Antibody Fv designs against a Leptospira WGR domain protein

The target is a WGR domain protein from Leptospira, possibly a single domain of it: MKHYLTFQDDKSDKFWQIEVSENSFTVTYGKTGTSGQTQIKTFDDKEICLKEAKKLISEKLKKVM

The starting Fv, numbered sequentially along each chain, is: VH: EVKLVESGGGLVKPGGSLKLSCAASGFTLRRSLVSWVRQTADKRLEWVASISVGGITYYSGSVKGRFTISRDIARNILYLQMSSLRSEDTAMYYCARTVYRYDALYYWGQGTLVTVSA VL: DVVVTQTPLSLPVSLGDQASISCRSSQSLVDWNGTQNLEWYLQKPGQSPKLLIYKASNRASGVPDRFSGSGSGTDFTLKISRVEAEDLGVYYCFQTLTVYNTFGGGTKLEIK

Computed backbone of the complex, before any changes:
Amino acid sequence: MKHYLTFQDDKSDKFWQIEVSENSFTVTYGKTGTSGQTQIKTFDDKEICLKEAKKLISEKLKKVM
Amino acid sequence: EVKLVESGGGLVKPGGSLKLSCAASGFTLRRSLVSWVRQTADKRLEWVASISVGGITYYSGSVKGRFTISRDIARNILYLQMSSLRSEDTAMYYCARTVYRYDALYYWGQGTLVTVSA
Amino acid sequence: DVVVTQTPLSLPVSLGDQASISCRSSQSLVDWNGTQNLEWYLQKPGQSPKLLIYKASNRASGVPDRFSGSGSGTDFTLKISRVEAEDLGVYYCFQTLTVYNTFGGGTKLEIK
């Protein structure tokens, strides 16, 4: 599962991306057009990982800024 | 019950190669974020490389292009293939596992010593 | 690269003293989720490093409450309220803002 979101306002154009693989997901974020910063989160099982990833996606979609 | 045991260290000349192993027990590498961390004689610690659950590899700038992290899932062994070794690569090499509860390097091996000397 | 700088490099103390170790980062360690991506490790003589503090201020299991982490953004502190002999060793801060992790240079806690 992979989601790529962009966030734009008068002063910035930023991206946020999540990719889920098994019990781990990777978040990459930063200024659109750059490689950004990458973090990895690893969970005890893949159901917890997917649930947390879907929660973060939902939270990101609600936040415009 | 979680254990990490490094091996394969030794004396090697500059420009040489060495392959380190980390035998893991009490958990599966397939589901783990695992890393190599080294410590030089002056006690400085340096993160060297990591391999993710999905098999994606990450390297410090000091070793990128010379070292390869890999794993044998069936045997539950983490590897570090070191090439083009330099005197500054002399260190105690630890393998370490990130634990979800802390999101931090909680389990460490006892290390294996690599000495790069003419 | 994110650089973290520890001070002091050597910290001589008497047993029972308070000790304070500083870690300063070249950039904020606050991530997109509001997490402070800083850890503290202790390496006792002859041992591998051991996790003390994660996410800047949380003690790992079994770590005595005389250890406390604080700070945010770029400035972090580890305090030991009453130093005991078992606390001697080298303390490291460690940034995990990205997958490219960096240790501080270490602080040796030793008896005067």

None of these binders has been made or tested, so all structures and binding effects are predictions.

The mutant heavy Y100->H / light W32->Q is expected to be a weaker binder than the starting design. Heavy Y100 in CDR-H3 rests on target T42, F43 and D44, while light W32 in CDR-L1 lies against target W16, V27, Y29, L56 and K60 and hydrogen-bonds to Q39. The mutant cannot be placed reliably on the target. Shrinking two aromatic side chains probably costs buried surface, though their shares cannot be separated.

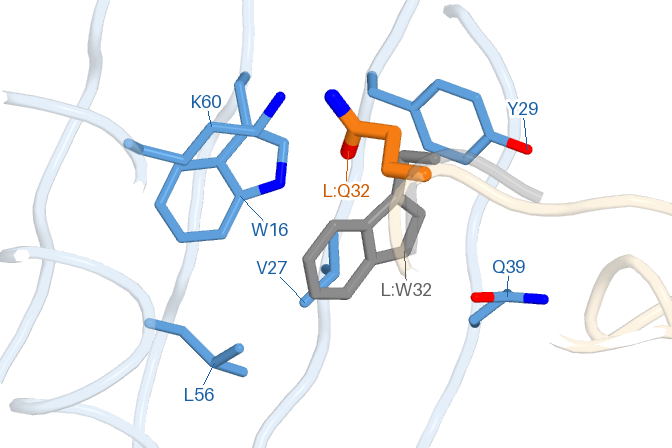
Light W32->Q overlaid on the earlier pose near target W16, V27, Y29 and L56, with the old side chain gray, the new one orange and target residues blue. Only one of the repeated predictions is pictured each time, with dashes for its possible hydrogen bonds; the text follows the consensus of the predictions, so the two can differ.

Heavy V53->L / heavy D103->E is also predicted to bind more weakly. V53 in CDR-H2 touches target S24, and D103 in CDR-H3 forms a salt bridge with target K41. Each mutation keeps the chemistry but adds a carbon, so fit may be the problem; the model gives no dependable pose to check.

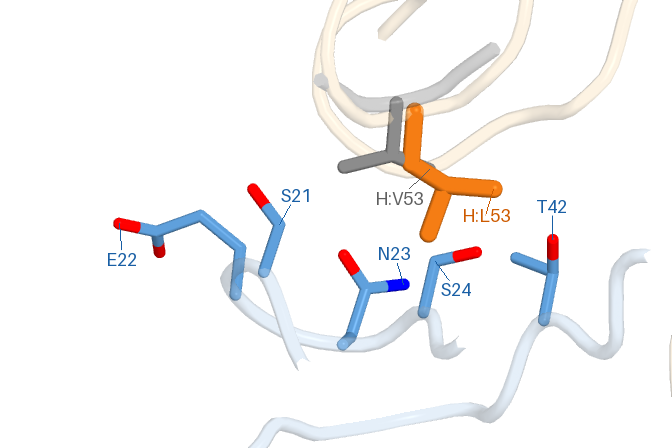
Heavy V53->L overlaid on the earlier pose beside target S21 to S24 and T42.

With heavy R30->H / heavy V53->L, the expectation is a weaker binder. R30 in CDR-H1 pairs with target E22, a salt bridge that a short, mostly neutral histidine is unlikely to keep. The binding mode is uncertain, and the leucine, shared with the previous mutant, may also contribute.

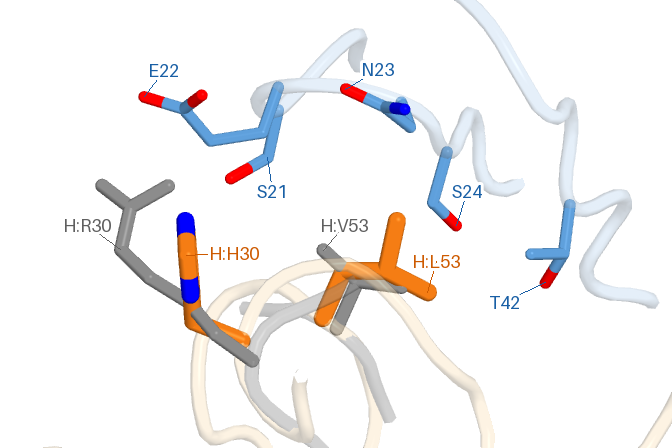
Heavy R30->H / heavy V53->L near target E22 and S24.

Heavy L33->H / light T98->N is expected to be a stronger binder and becomes the current lead. In CDR-H1, histidine lies against target I40 as leucine did. In CDR-L3, threonine's contact with target Q37 gives way to an asparagine that only grazes Q37, T38 and Q39. Heavy V53 gains contact with target T42 and heavy D103 with K41, while heavy R31 loses its hydrogen bond to the target D44 backbone and light V99 its packing against Q39. A small resettling of the interface may explain the gain, which cannot be assigned to either mutation.

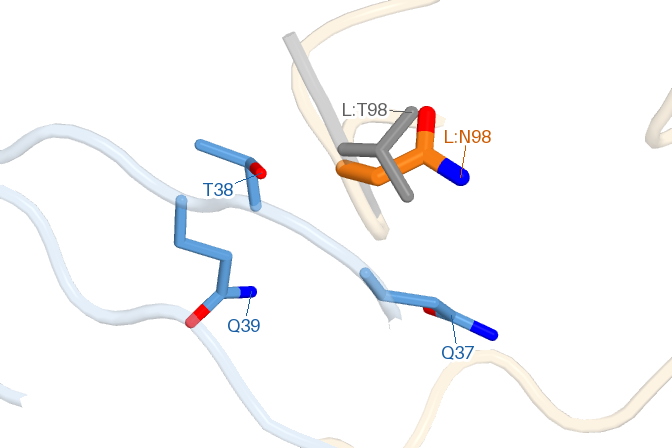
Light T98->N beside target Q37, T38 and Q39.

Heavy Y58->W / heavy Y100->T should be a much weaker binder than the current lead. Y58 in CDR-H2 packs against target I40, and Y100 against target F43. No credible complex emerges. Tryptophan may crowd the first site, and threonine offers little of a ring's surface at the second.

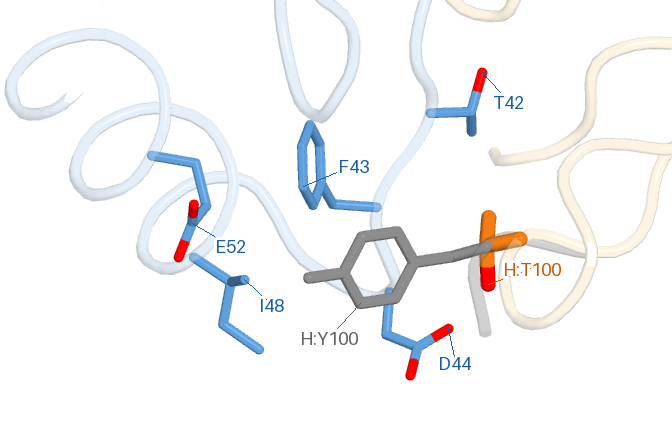
Heavy Y100->T near target T42, F43 and D44.

A far weaker binder is predicted for light D31->T / light L97->S as well. Both positions hold target Q39: D31 in CDR-L1 through packing and a hydrogen bond, L97 in CDR-L3 through a backbone hydrogen bond. Serine could keep that backbone bond, so the lost carboxylate or a change in loop shape is a likelier cause, but the pose is too uncertain to tell.

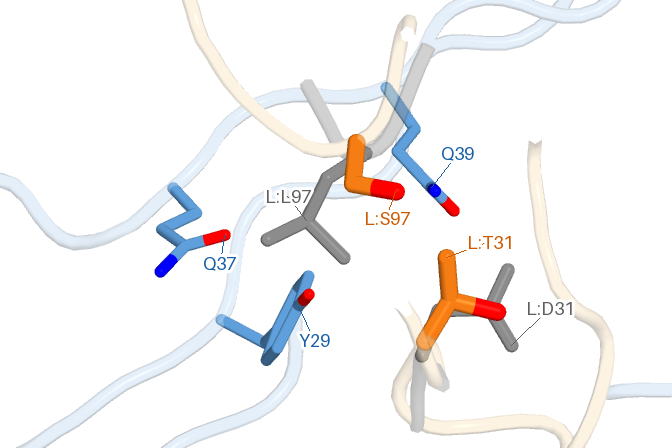
Light D31->T / light L97->S overlaid on the earlier pose near target Y29, Q37 and Q39.

Light Q27->L / light W32->D is expected to bind much more weakly. Q27 in CDR-L1 only brushes target Q37, so suspicion falls on W32. Aspartate would put a small charged group against a largely hydrophobic patch, and the mutant finds no settled position.

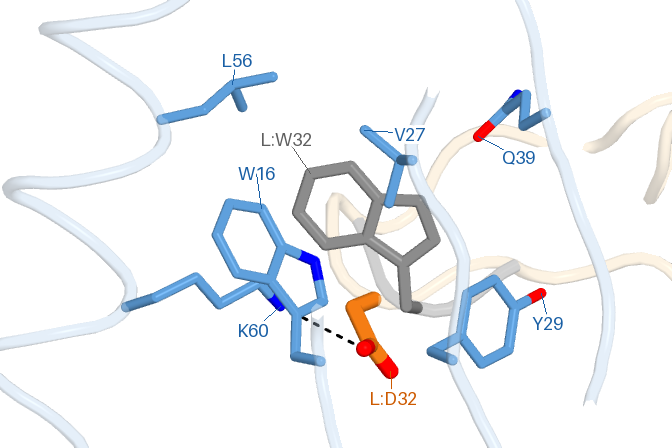
Light W32->D with target W16, V27, Y29, Q39, L56 and K60.

For light Q27->K / light W32->L, the prediction is again a much weaker binder. Its contacts cannot be modelled with confidence. Leucine is hydrophobic but lacks the indole's breadth and its NH donor, which suggests that the patch needs more than a nonpolar group. The lysine's effect is unknown.

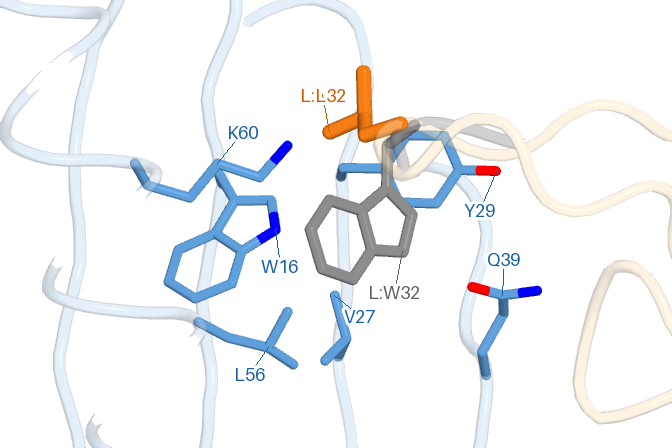
Light W32->L with target W16, V27, Y29, Q39, L56 and K60.

Heavy R31->S / heavy H33->W comes out as a far weaker predicted binder, with no trustworthy pose. R31 in CDR-H1 packs against target N23 and makes a backbone hydrogen bond to it, which serine could retain. Tryptophan may be too bulky for the space that H33 occupies beside target I40.

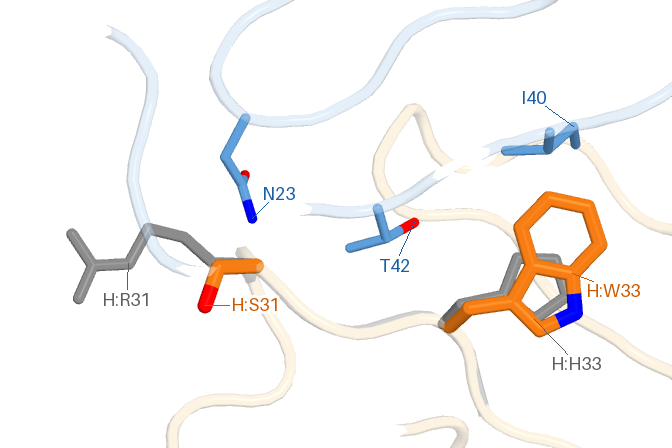
Heavy R31->S / heavy H33->W overlaid on the earlier pose near target N23, I40 and T42.

The mutant heavy R31->K / light D31->A is likewise expected to be a much weaker binder. Lysine preserves the charge beside target N23, whereas alanine has no side-chain group to hydrogen-bond with target Q39. That makes the light-chain mutation the more plausible cause, although no reliable structure confirms it.

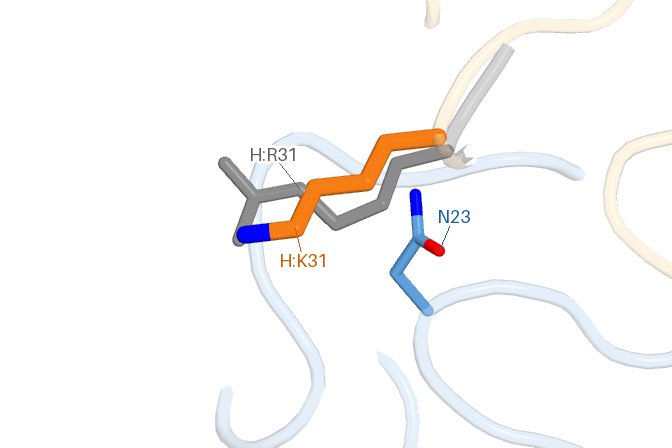
Heavy R31->K overlaid on the earlier pose beside target N23.

Much weaker binding is expected from heavy H33->E / light W32->Y. Glutamate would bring a charge up to nonpolar target I40, and tyrosine offers a smaller ring to the patch around target W16. With the pose unresolved, either could be responsible, so this mutant does not settle whether tyrosine is tolerated.

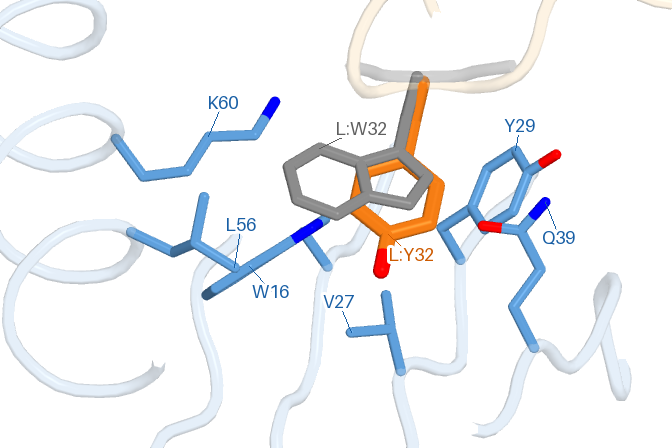
Light W32->Y overlaid on the earlier pose near target W16, V27, Y29 and L56.

Heavy H33->M / heavy D103->N should be a weaker binder. Methionine keeps the contact with target I40, but asparagine loses the salt bridge and packing with target K41 and only skims I40 to T42. Light K55 now sits close to target K41, so the aspartate may have been offsetting repulsion between two positive charges.

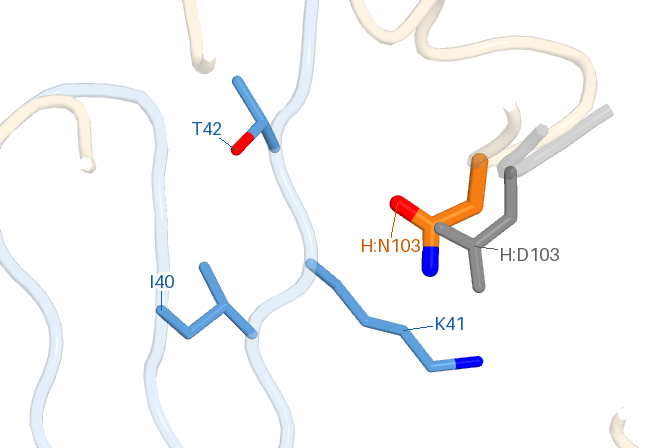
Heavy D103->N beside target I40, K41 and T42.

Light N33->Q / light N98->V is predicted to be a far weaker binder and has no well-defined pose. N33 in CDR-L1 makes only glancing contact with target L56, as N98 does with target Q37 to Q39. These contacts do not explain so large a loss; the asparagines may help shape their loops.

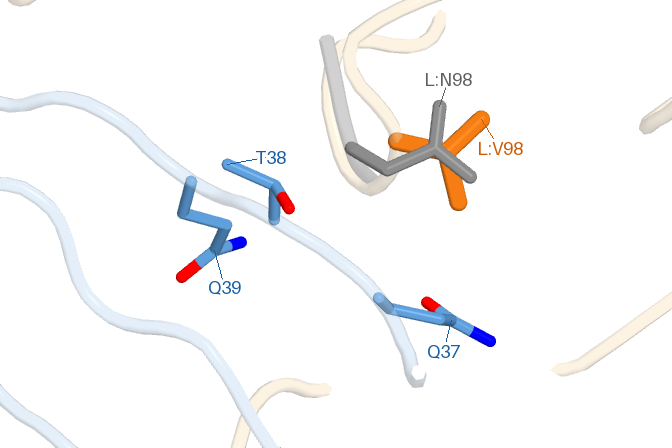
Light N98->V overlaid on the earlier pose beside target Q37, T38 and Q39.

With heavy S52->D / heavy Y100->N, a much weaker binder is expected. S52 in CDR-H2 just reaches target I40, a poor partner for a carboxylate, and asparagine removes the ring that meets target F43. Both changes look unsuited to nonpolar neighbors, though the mutant's placement is unreliable.

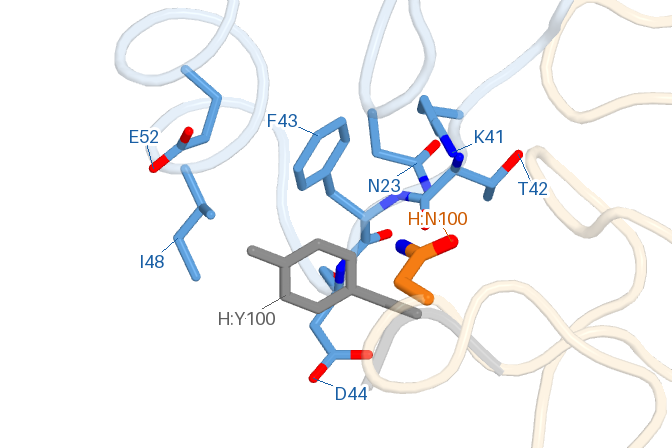
Heavy Y100->N overlaid on the earlier pose near target T42, F43 and D44.

Light T35->D / light L97->V is expected to be a weaker binder. Position 35 in CDR-L1 has no lasting target contact before or after, and valine keeps the backbone hydrogen bond to target Q39. Light N37 and the light T96 backbone add hydrogen bonds to Q39, while heavy D103 loses its packing against target K41. The contacts give no clear reason for the decline, and extra hydrogen bonds evidently do not ensure a better prediction.

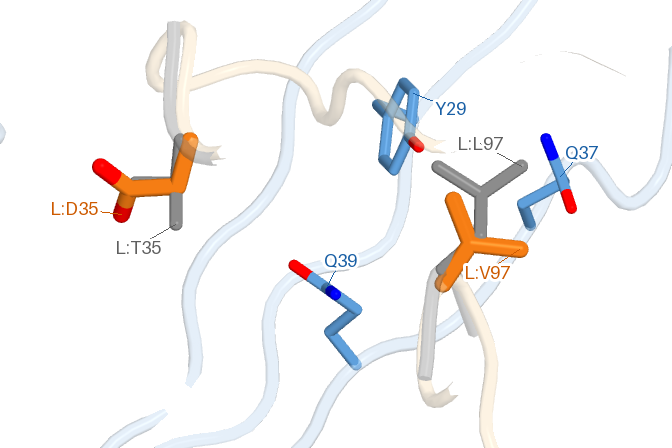
Light T35->D / light L97->V near target Y29, Q37 and Q39.

Heavy S52->Y / heavy G54->K is expected to be a much stronger binder and takes over as the current lead, keeping heavy H33 and light N98. Tyrosine packs against target I40, which serine hardly reached. Lysine lies against target S21, where glycine had no consistent contact. Heavy V53 gains contact with target E22, while heavy H33 comes off I40 and heavy D103 loses its packing against K41. The larger CDR-H2 side chains probably fill unused space, and lysine's charge may suit nearby E22, though no salt bridge from it is seen. The gain belongs to the pair.

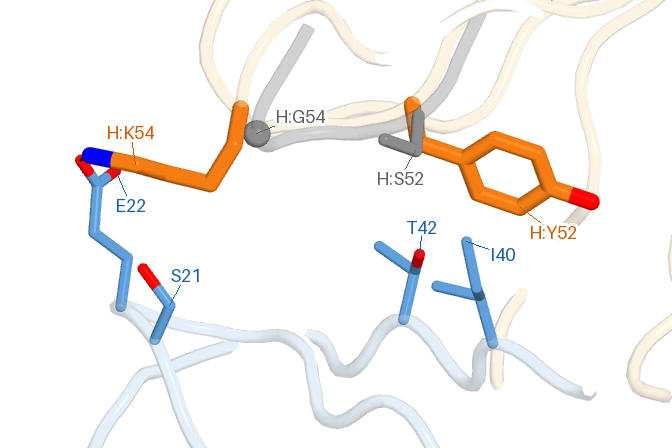
Heavy S52->Y / heavy G54->K with target S21, E22, I40 and T42.

Heavy R31->S / heavy L105->R is predicted to be a stronger binder, and both mutations are carried forward. Serine keeps the backbone hydrogen bond to target N23 but gives up one to the target D44 backbone, which arginine makes again in the preceding lead. Position 105 in CDR-H3 has no persistent target contact as either residue, so the contacts leave the gain unexplained. Serine's acceptance here points to H33->W as the likelier problem in the earlier R31->S mutant, although the backgrounds differ.

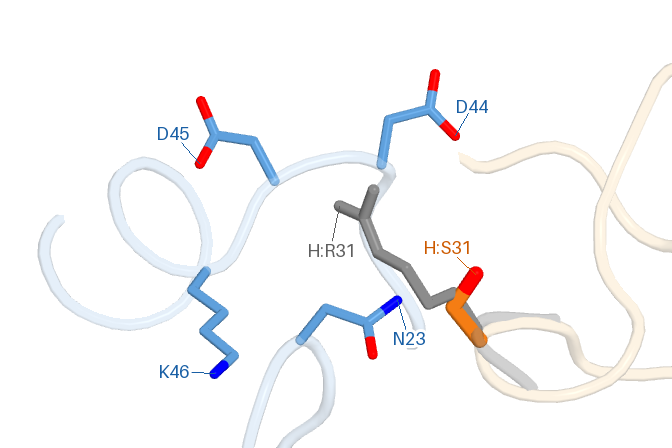
Heavy R31->S near target N23, D44, D45 and K46.

The best design overall carries heavy R31->S / L33->H / S52->Y / G54->K / L105->R and light T98->N. It is expected to be a much stronger binder than the start, and its interface is modelled with confidence.

Its sequence is: VH: EVKLVESGGGLVKPGGSLKLSCAASGFTLRSSHVSWVRQTADKRLEWVASIYVKGITYYSGSVKGRFTISRDIARNILYLQMSSLRSEDTAMYYCARTVYRYDARYYWGQGTLVTVSA VL: DVVVTQTPLSLPVSLGDQASISCRSSQSLVDWNGTQNLEWYLQKPGQSPKLLIYKASNRASGVPDRFSGSGSGTDFTLKISRVEAEDLGVYYCFQTLNVYNTFGGGTKLEIK

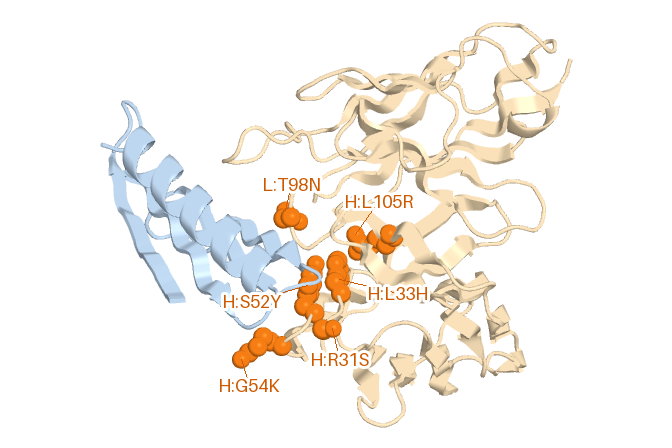
The final complex, with the target pale blue, the binder pale orange and side chains that differ from the start as orange spheres.

The predictions favor aromatic cover on the target's nonpolar surfaces: light W32 over W16, V27, Y29 and L56, heavy Y52 and Y58 with light V99 around I40, and heavy Y100 against F43 and D44. The target's Q37 to Q39 strand suits hydrogen-bonding partners, supplied by light D31, W32 and N98 and the backbones of light L97 and V99. Target E22 and D44 are met by salt bridges from heavy R30 and heavy R97. Heavy V53 and K54 pack against target E22 and S21, while N23 appears to need only the backbone of heavy position 31.

The predictions argue against shrinking light W32 or heavy Y100, replacing light D31, lengthening heavy V53, or putting acids or tryptophan beside target I40. They also favor keeping heavy D103 acidic, though its salt bridge to target K41 is not among the final contacts. Every mutant carries two mutations, so each of these preferences is an inference from pairs.